# Shaping a minibinder against Csm2

The target is Csm2, a type III-A CRISPR-associated protein from Thermotogaceae, and the sequence shown may be one domain of it.

Target sequence: MINLQEIKGLQKLSDWDVSKMIGFSENVAKGIISKRITITQIRRFHSHITKIWSRYSMNRSSYLKDSGRFKREILDEIIFVKAFLAYQTGRQEELKDLQDVLSEAIDKIKDHQDFEFFKKFYDSIIAYFKYYEQMPSEHYENLQKGGRGR

Starting minibinder, 93 residues: SEDEKEIRRFQFKVFLLKQIFGGEFKELFEKIEELAERVERVEKGEEDPEELLKEIEKVRKEVAGYNKPYLEAALDDAEELVKKLKEEKEKEQ

The predicted pose of the binder on its target:
């Protein structure tokens, strides 16, 4: 379903073709909907990513000039999101695919350009999630085995 | 309908690309958004698919010098949709 090899094969995240990244994001979002993952379940790591982005964007010029500060305050912080995702997946197994996708993408963040691309990728996933959340749920209920998932 | 859903999905993709990558290319994305709206009018029978295909080609020439595959891909998607709709209408006759 989700082809992690598409991300694993990248040398750095920003090398990813934009059209392929957008299509991949759509597929991730469809998986989120089909597994009935809610915004409440992703709220905590969403909050972490948003907070890191806010710090980065507010101080972008400084981070561009000081790679050591960028590493300590941005890169090391986004790596901790990986650990949080793994912890949350241990409690909520339906998050496994999302955790794998985000973890692989984080592994490909080498510099500022990659981090900015990661935010675009993440935003694309969230945008498609909101787009498909508004569609009738009847189609997604029919994807599950009878009785229990309805 | 299935065509309406496909057109809505395409329109959303163009909007998303504009929001994420639109900075320098905002005007070109706005033109592509207009094309995406016109695809809907072709589906409704309110616009001639041949005229829209001509306009898509004009915009393609505008984007050709920028070497941005995602602009070309959006235009390819628009063209493919219009050709599909044109073929469907011809078979109904």
């Amino acid at each position: 379903m989700i082809n992690l090899q598409e991300i694993k094969g990248l040398q750095k995240l920003s090398d990813w073709d934009v059209s392929k990244m957008i299509g991949f994001s759509e597929n991730v979002a469809k998986g989120i909907i089909s597994k009935r993952i809610t915004i409440t379940q992703i709220r905590r790591f969403h909050s972490h990513i948003t907070k890191i982005w806010s710090r980065y964007s507010m101080n972008r010029s400084s981070y561009l000039k000081d790679s050591g500060r960028f590493k300590r305050e941005i890169l090391d912080e986004i790596i901790f999101v990986k650990a949080f995702l793994a912890y949350q997946t241990g409690r909520q197994e339906e998050l496994k695919d999302l955790q794998d996708v985000l973890s692989e993408a984080i592994d490909k963040i080498k510099d500022h350009q990659d981090f900015e691309f990661f935010k675009k990728f993440y935003d694309s996933i969230i945008a498609y999630f909101k787009y498909y959340e508004q569609m009738p749920s009847e189609h997604y209920e029919n994807l599950q085995k009878g009785g229990r998932g309805r | 309908s299935e065509d309406e859903k496909e057109i809505r999905r395409f329109q959303f993709k163009v909007f998303l690309l504009k929001q994420i990558f639109g900075g320098e290319f905002k005007e070109l994305f706005e033109k592509i958004e207009e094309l995406a709206e016109r695809v809907e009018r072709v589906e409704k029978g309110e616009e001639d698919p041949e005229e829209l295909l001509k306009e898509i080609e004009k915009v393609r020439k505008e984007v050709a010098g920028y070497n941005k595959p995602y602009l070309e891909a959006a235009l390819d998607d628009a063209e493919e949709l219009v050709k599909k709709l044109k073929e469907e209408k011809e078979k109904e006759q």

The site is mostly helical and joins two stretches of the target. One supplies V18, I22 and the acidic E26, while the other runs from K120 through S124, A127, Y128 and Y131 to M135 and H139. The binder meets this surface mainly with helix 1, and its Y70, in helix 4, rests against target V18.

All structures and outcomes here are computed, and none comes from a measurement. Each step alters the best design so far and is compared with it.

## Along helix 1

Problem: What does F21L, a change from aromatic to aliphatic in binder helix 1, do?

Solution: Predicted binding is much weaker, so F21 stays. Its ring lies against target V18, M21 and K120, whereas the leucine variant cannot be placed reliably. The smaller, branched side chain probably fills this space less well.

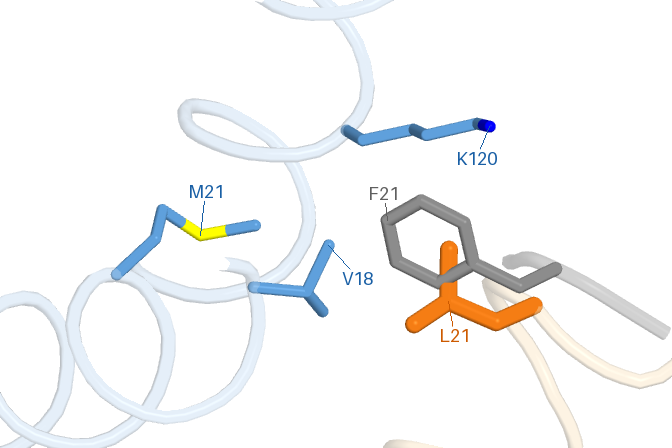
F21L is shown with target V18, M21 and K120, with the old side chain gray, the new one orange and target residues blue. Throughout, dashed lines are the polar contacts of just the one model drawn; some don't hold up in repeat predictions, and the text doesn't count them.

Problem: How does the design respond to K5F, near the start of helix 1?

Solution: Predicted binding is stronger, and this becomes the best design so far. Binder K5 has no steady partner, but F5 reaches target M135 and H139, whose side chains both suit an aromatic neighbor. The added packing seems to outweigh the loss of contact between binder L16 and target I22.

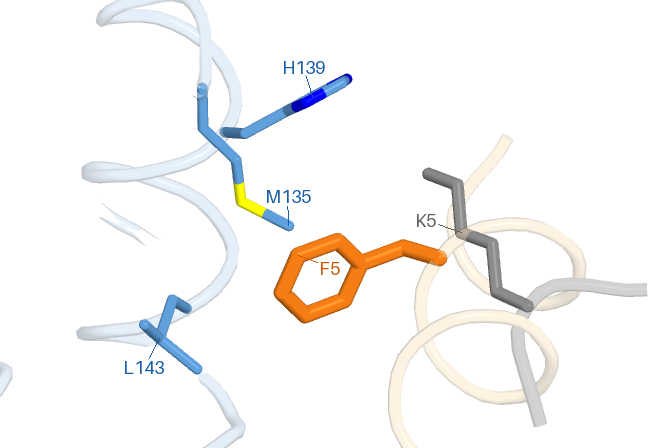
K5F appears beside target M135, H139 and L143.

Problem: With F5 in place, what follows from R9N, one helical turn along?

Solution: The result is much weaker predicted binding, and R9 is kept. Binder R9 forms a salt bridge with target E26, while the shorter, neutral N9 hydrogen-bonds to target Y131. Neither that bond nor the return of binder L16 to target I22 appears to make up for the charge pair.

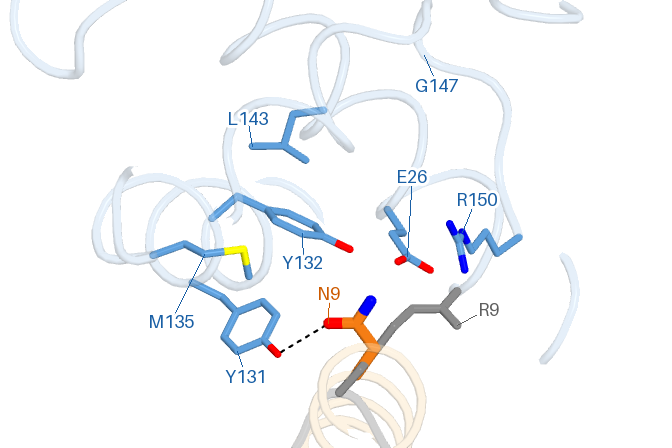
R9N is drawn among target residues including E26, Y131 and Y132.

Problem: What happens when L16F puts a ring in the middle of the binding face?

Solution: Predicted binding weakens sharply, so the change is dropped. Binder L16 sits against target S124 and Y128, and with F16 no dependable arrangement of the complex emerges. A rigid ring may be too bulky here.

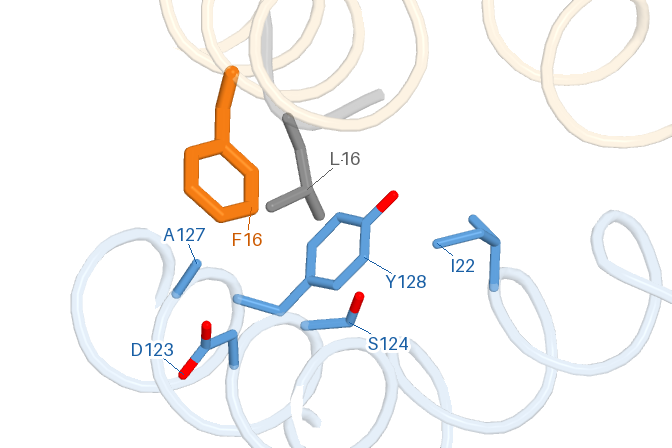
L16F is shown near target I22, S124, A127 and Y128.

Problem: How does F21Y, which adds a hydroxyl to the binder's ring, compare?

Solution: Predicted binding is about the same, and F21 remains. Y21 still meets target V18 and K120 but no longer M21, and binder L16 regains target I22. Set beside F21L, this suggests that the aromatic ring matters more than the particular contact with M21.

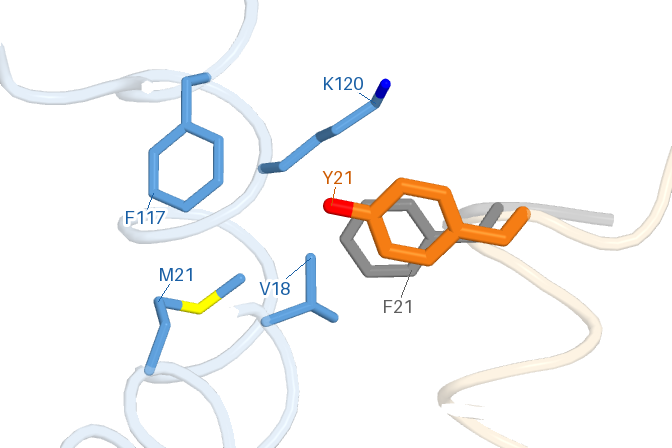
F21Y appears with target V18, M21, F117 and K120.

## The first half of helix 1, and helix 4

Problem: What comes of R9F+A73G, with changes in binder helices 1 and 4?

Solution: Predicted binding is far weaker, and neither change is kept. Beforehand, R9 pairs with target E26 and A73 only grazes target S19; afterward, the binder's placement is uncertain. Phenylalanine removes a charge and glycine can loosen a helix, but this step cannot separate the two effects.

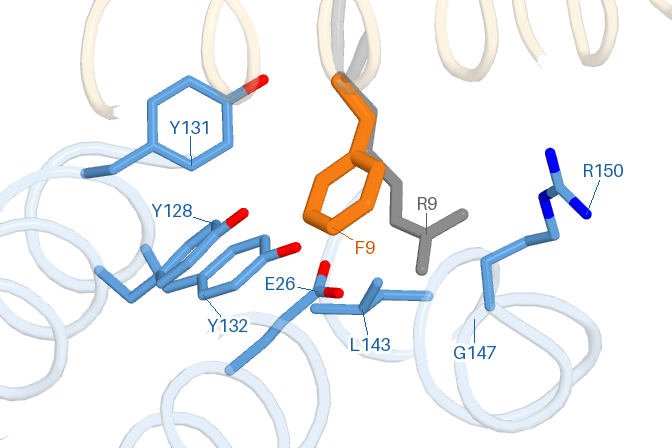
R9F is laid onto the earlier design's pose, near target E26, Y128, Y131 and Y132.

Problem: What does R9F do by itself?

Solution: It too gives far weaker predicted binding, so R9 stays. Even with binder A73 intact, the complex has no convincing geometry. Although target tyrosines lie nearby, a ring apparently cannot stand in for the salt bridge to target E26.

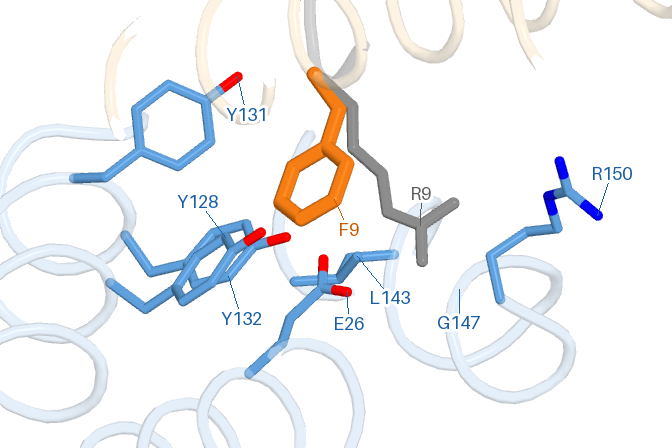
R9F alone is overlaid on the earlier design's pose, with target E26, Y128, Y131 and Y132.

Problem: How does F5L+R9G, which shrinks two side chains on successive turns, fare?

Solution: Much weaker predicted binding rules the pair out. Binder L5 keeps target H139 but loses M135, and G9 merely brushes target Y131 where R9 bridged to E26. Binder L16 again picks up target I22. The other changes at position 9 make the lost arginine a likely cause, though neither change is isolated here.

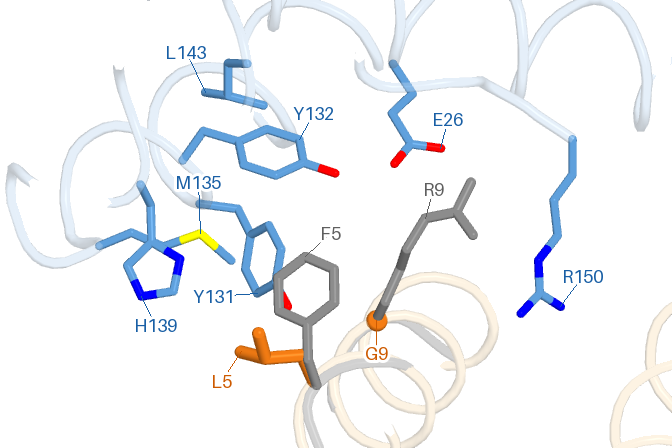
F5L+R9G is shown with target residues including E26, Y131, M135 and H139.

Problem: What is the effect of K13Y, midway along helix 1?

Solution: Predicted binding becomes much weaker, and K13 is retained. The lysine leans on target I22, presumably through its hydrocarbon stem, while the tyrosine variant has no trustworthy placement. A broad ring may not fit where a slender, flexible chain does.

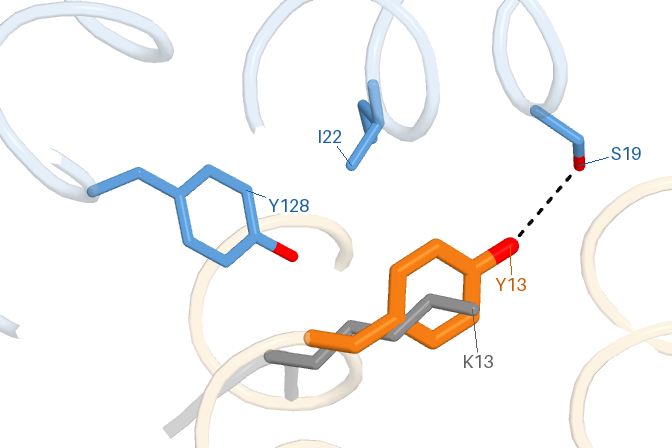
K13Y appears next to target S19, I22 and Y128.

Problem: R8Q removes a positive charge from helix 1. What results?

Solution: Predicted binding is weaker, so R8 stays. Arginine and glutamine alike only skim target Y131, and binder L16 recovers its contact with target I22. These contacts do not explain the decline.

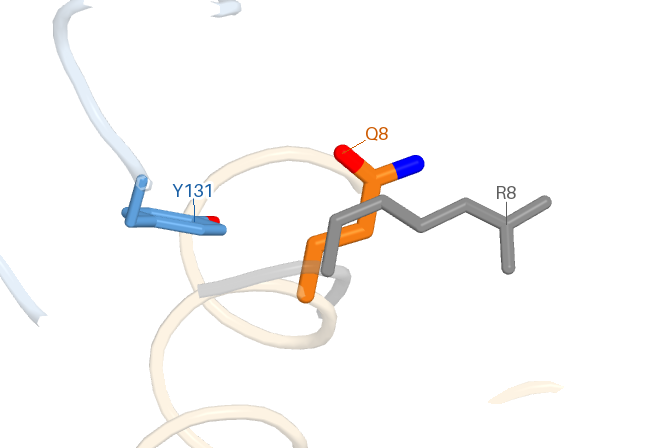
R8Q is drawn beside target Y131.

## The center of the binding face

Problem: What does F12D, which trades a binder ring for a carboxylate, do?

Solution: It leaves predicted binding far weaker and is discarded. Binder F12 nestles among target A127, Y128 and Y131, but the D12 variant cannot be positioned with confidence. Aspartate offers little nonpolar surface, and burying its charge in this patch is probably costly.

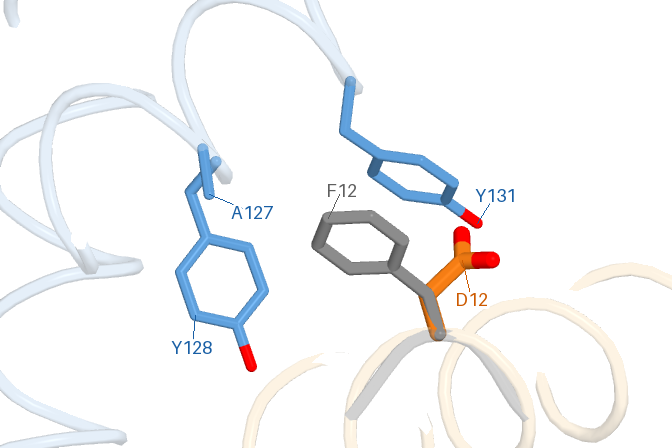
F12D is laid onto the earlier design's pose, with target A127, Y128 and Y131.

Problem: And what of F12M, with a flexible, nonpolar side chain at the same position?

Solution: Predicted binding is again far weaker, and F12 remains. The ring's packing with target A127, Y128 and Y131 gives way to an uncertain complex. Since methionine is also hydrophobic, the flat shape or aromatic character of phenylalanine seems to matter.

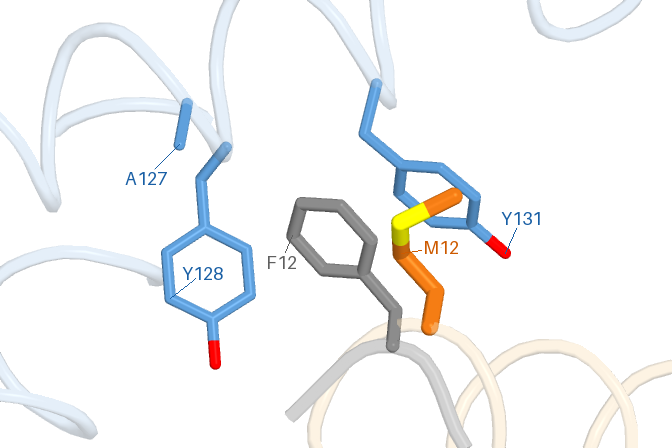
F12M is shown against target A127, Y128 and Y131.

## Farther along helices 1 and 4

Problem: How does I20L+K89L, with one leucine in helix 1 and another in helix 4, compare?

Solution: Predicted binding is stronger, and both changes join F5 in the best design so far. Binder I20 touches target K120 and S124, whereas L20 gives up S124, stays against K120 and adds a backbone hydrogen bond to it. Binder L16 also regains target I22, though that happens in losing variants too.

Position 89 has no steady target contact as either lysine or leucine. Position 20 is therefore the more plausible source of the gain, perhaps because leucine sits more easily in a helix than the beta-branched isoleucine. Neither change is tested alone, however, so the credit remains open.

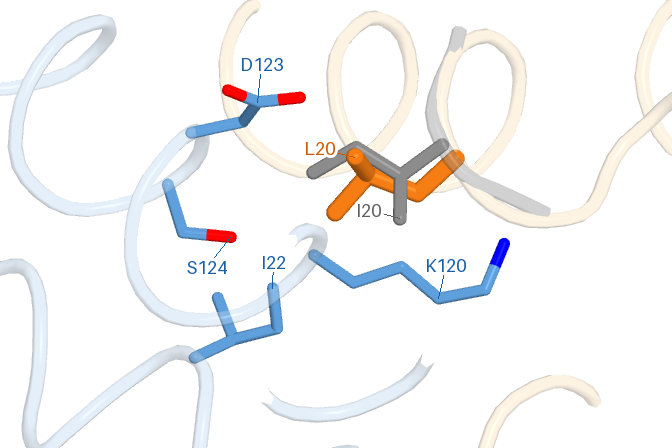
I20L appears with target I22, K120, D123 and S124.

Problem: What happens when F15K replaces a helix 1 ring with a charged chain?

Solution: Predicted binding is essentially unchanged, and the change is not carried forward. Neither F15 nor K15 engages the target consistently, which probably explains why so different a side chain is tolerated.

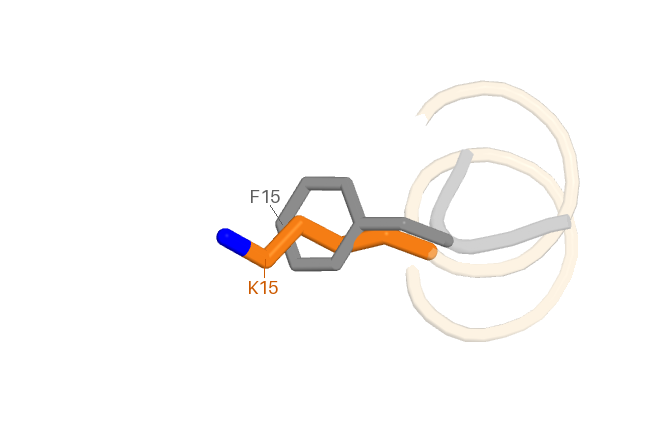
F15K is shown with no target residue close enough to be drawn.

Problem: What does K13H+L16F, placing rings on neighboring turns of helix 1, bring?

Solution: It brings much weaker predicted binding, so K13 and L16 stay. Both original residues contact target I22, and L16 also meets target S124 and Y128; the variant yields no reliable pose. L16F alone was damaging in an earlier design and could account for this, leaving the effect of K13H unknown.

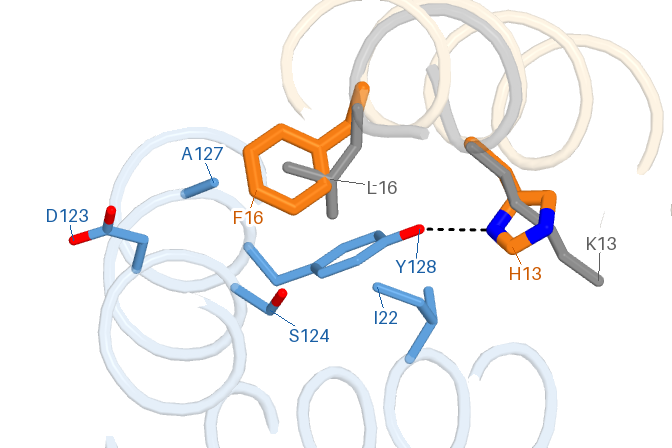
K13H+L16F is drawn near target I22, S124, A127 and Y128.

Problem: How does K83R, an exchange of basic residues in binder helix 4, turn out?

Solution: Predicted binding holds about level, and K83 is kept. Neither side chain makes a lasting contact with the target, and the charge is the same, so the interface likely has little to respond to.

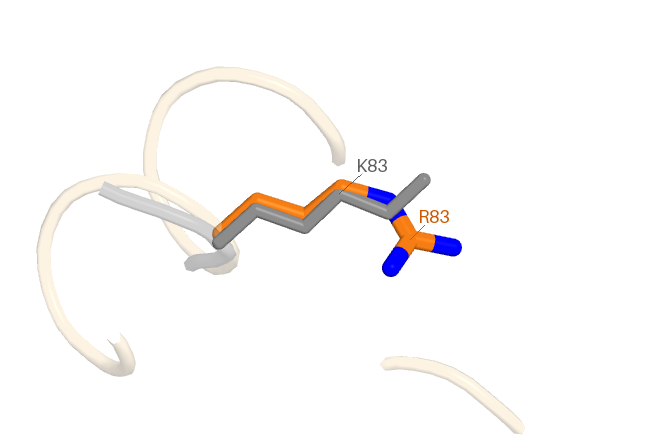
K83R is shown with no target residue near enough to appear.

## The whole interface

The best design overall is K5F+I20L+K89L. Its predicted binding is much stronger than that of the starting design, and its interface is modelled with confidence.

Final sequence: SEDEFEIRRFQFKVFLLKQLFGGEFKELFEKIEELAERVERVEKGEEDPEELLKEIEKVRKEVAGYNKPYLEAALDDAEELVKKLKEELEKEQ

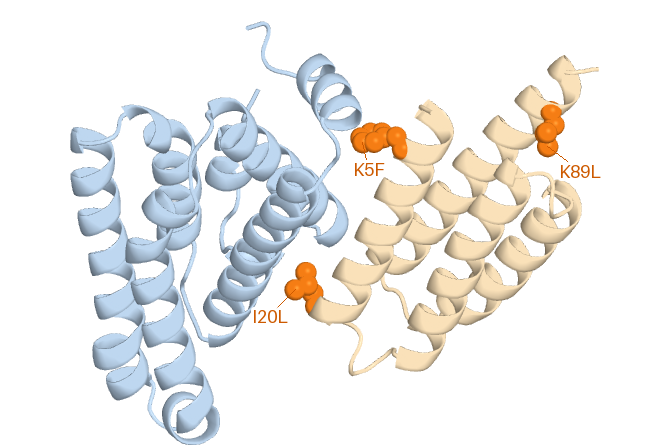
The whole final complex has the target in pale blue, the binder in pale orange and the side chains that differ from the start as orange spheres.

The predictions favor a largely nonpolar helical face with aromatic rings at particular places: binder F5 against target M135 and H139, binder F12 among target A127, Y128 and Y131, and binder F21 against target V18 and K120. Tyrosine serves about as well at position 21. They also favor arginine at binder position 9, where it pairs with target E26.

Between the rings, the favored side chains are non-aromatic. Binder K13 and L16 cover target I22, with L16 extending to S124 and Y128, and binder L20 meets target K120, although its benefit is seen only together with K89L. Binder L17 and Y70 contact target I22 and V18 respectively, but are never varied. Positions 15 and 83, which lack steady contacts, tolerate the changes tried.

The predictions argue against replacing the binder's arginine at 9, putting tyrosine at 13 or phenylalanine at 16, and giving up the rings at 12 or 21. To a lesser degree, they also disfavor glutamine in place of R8.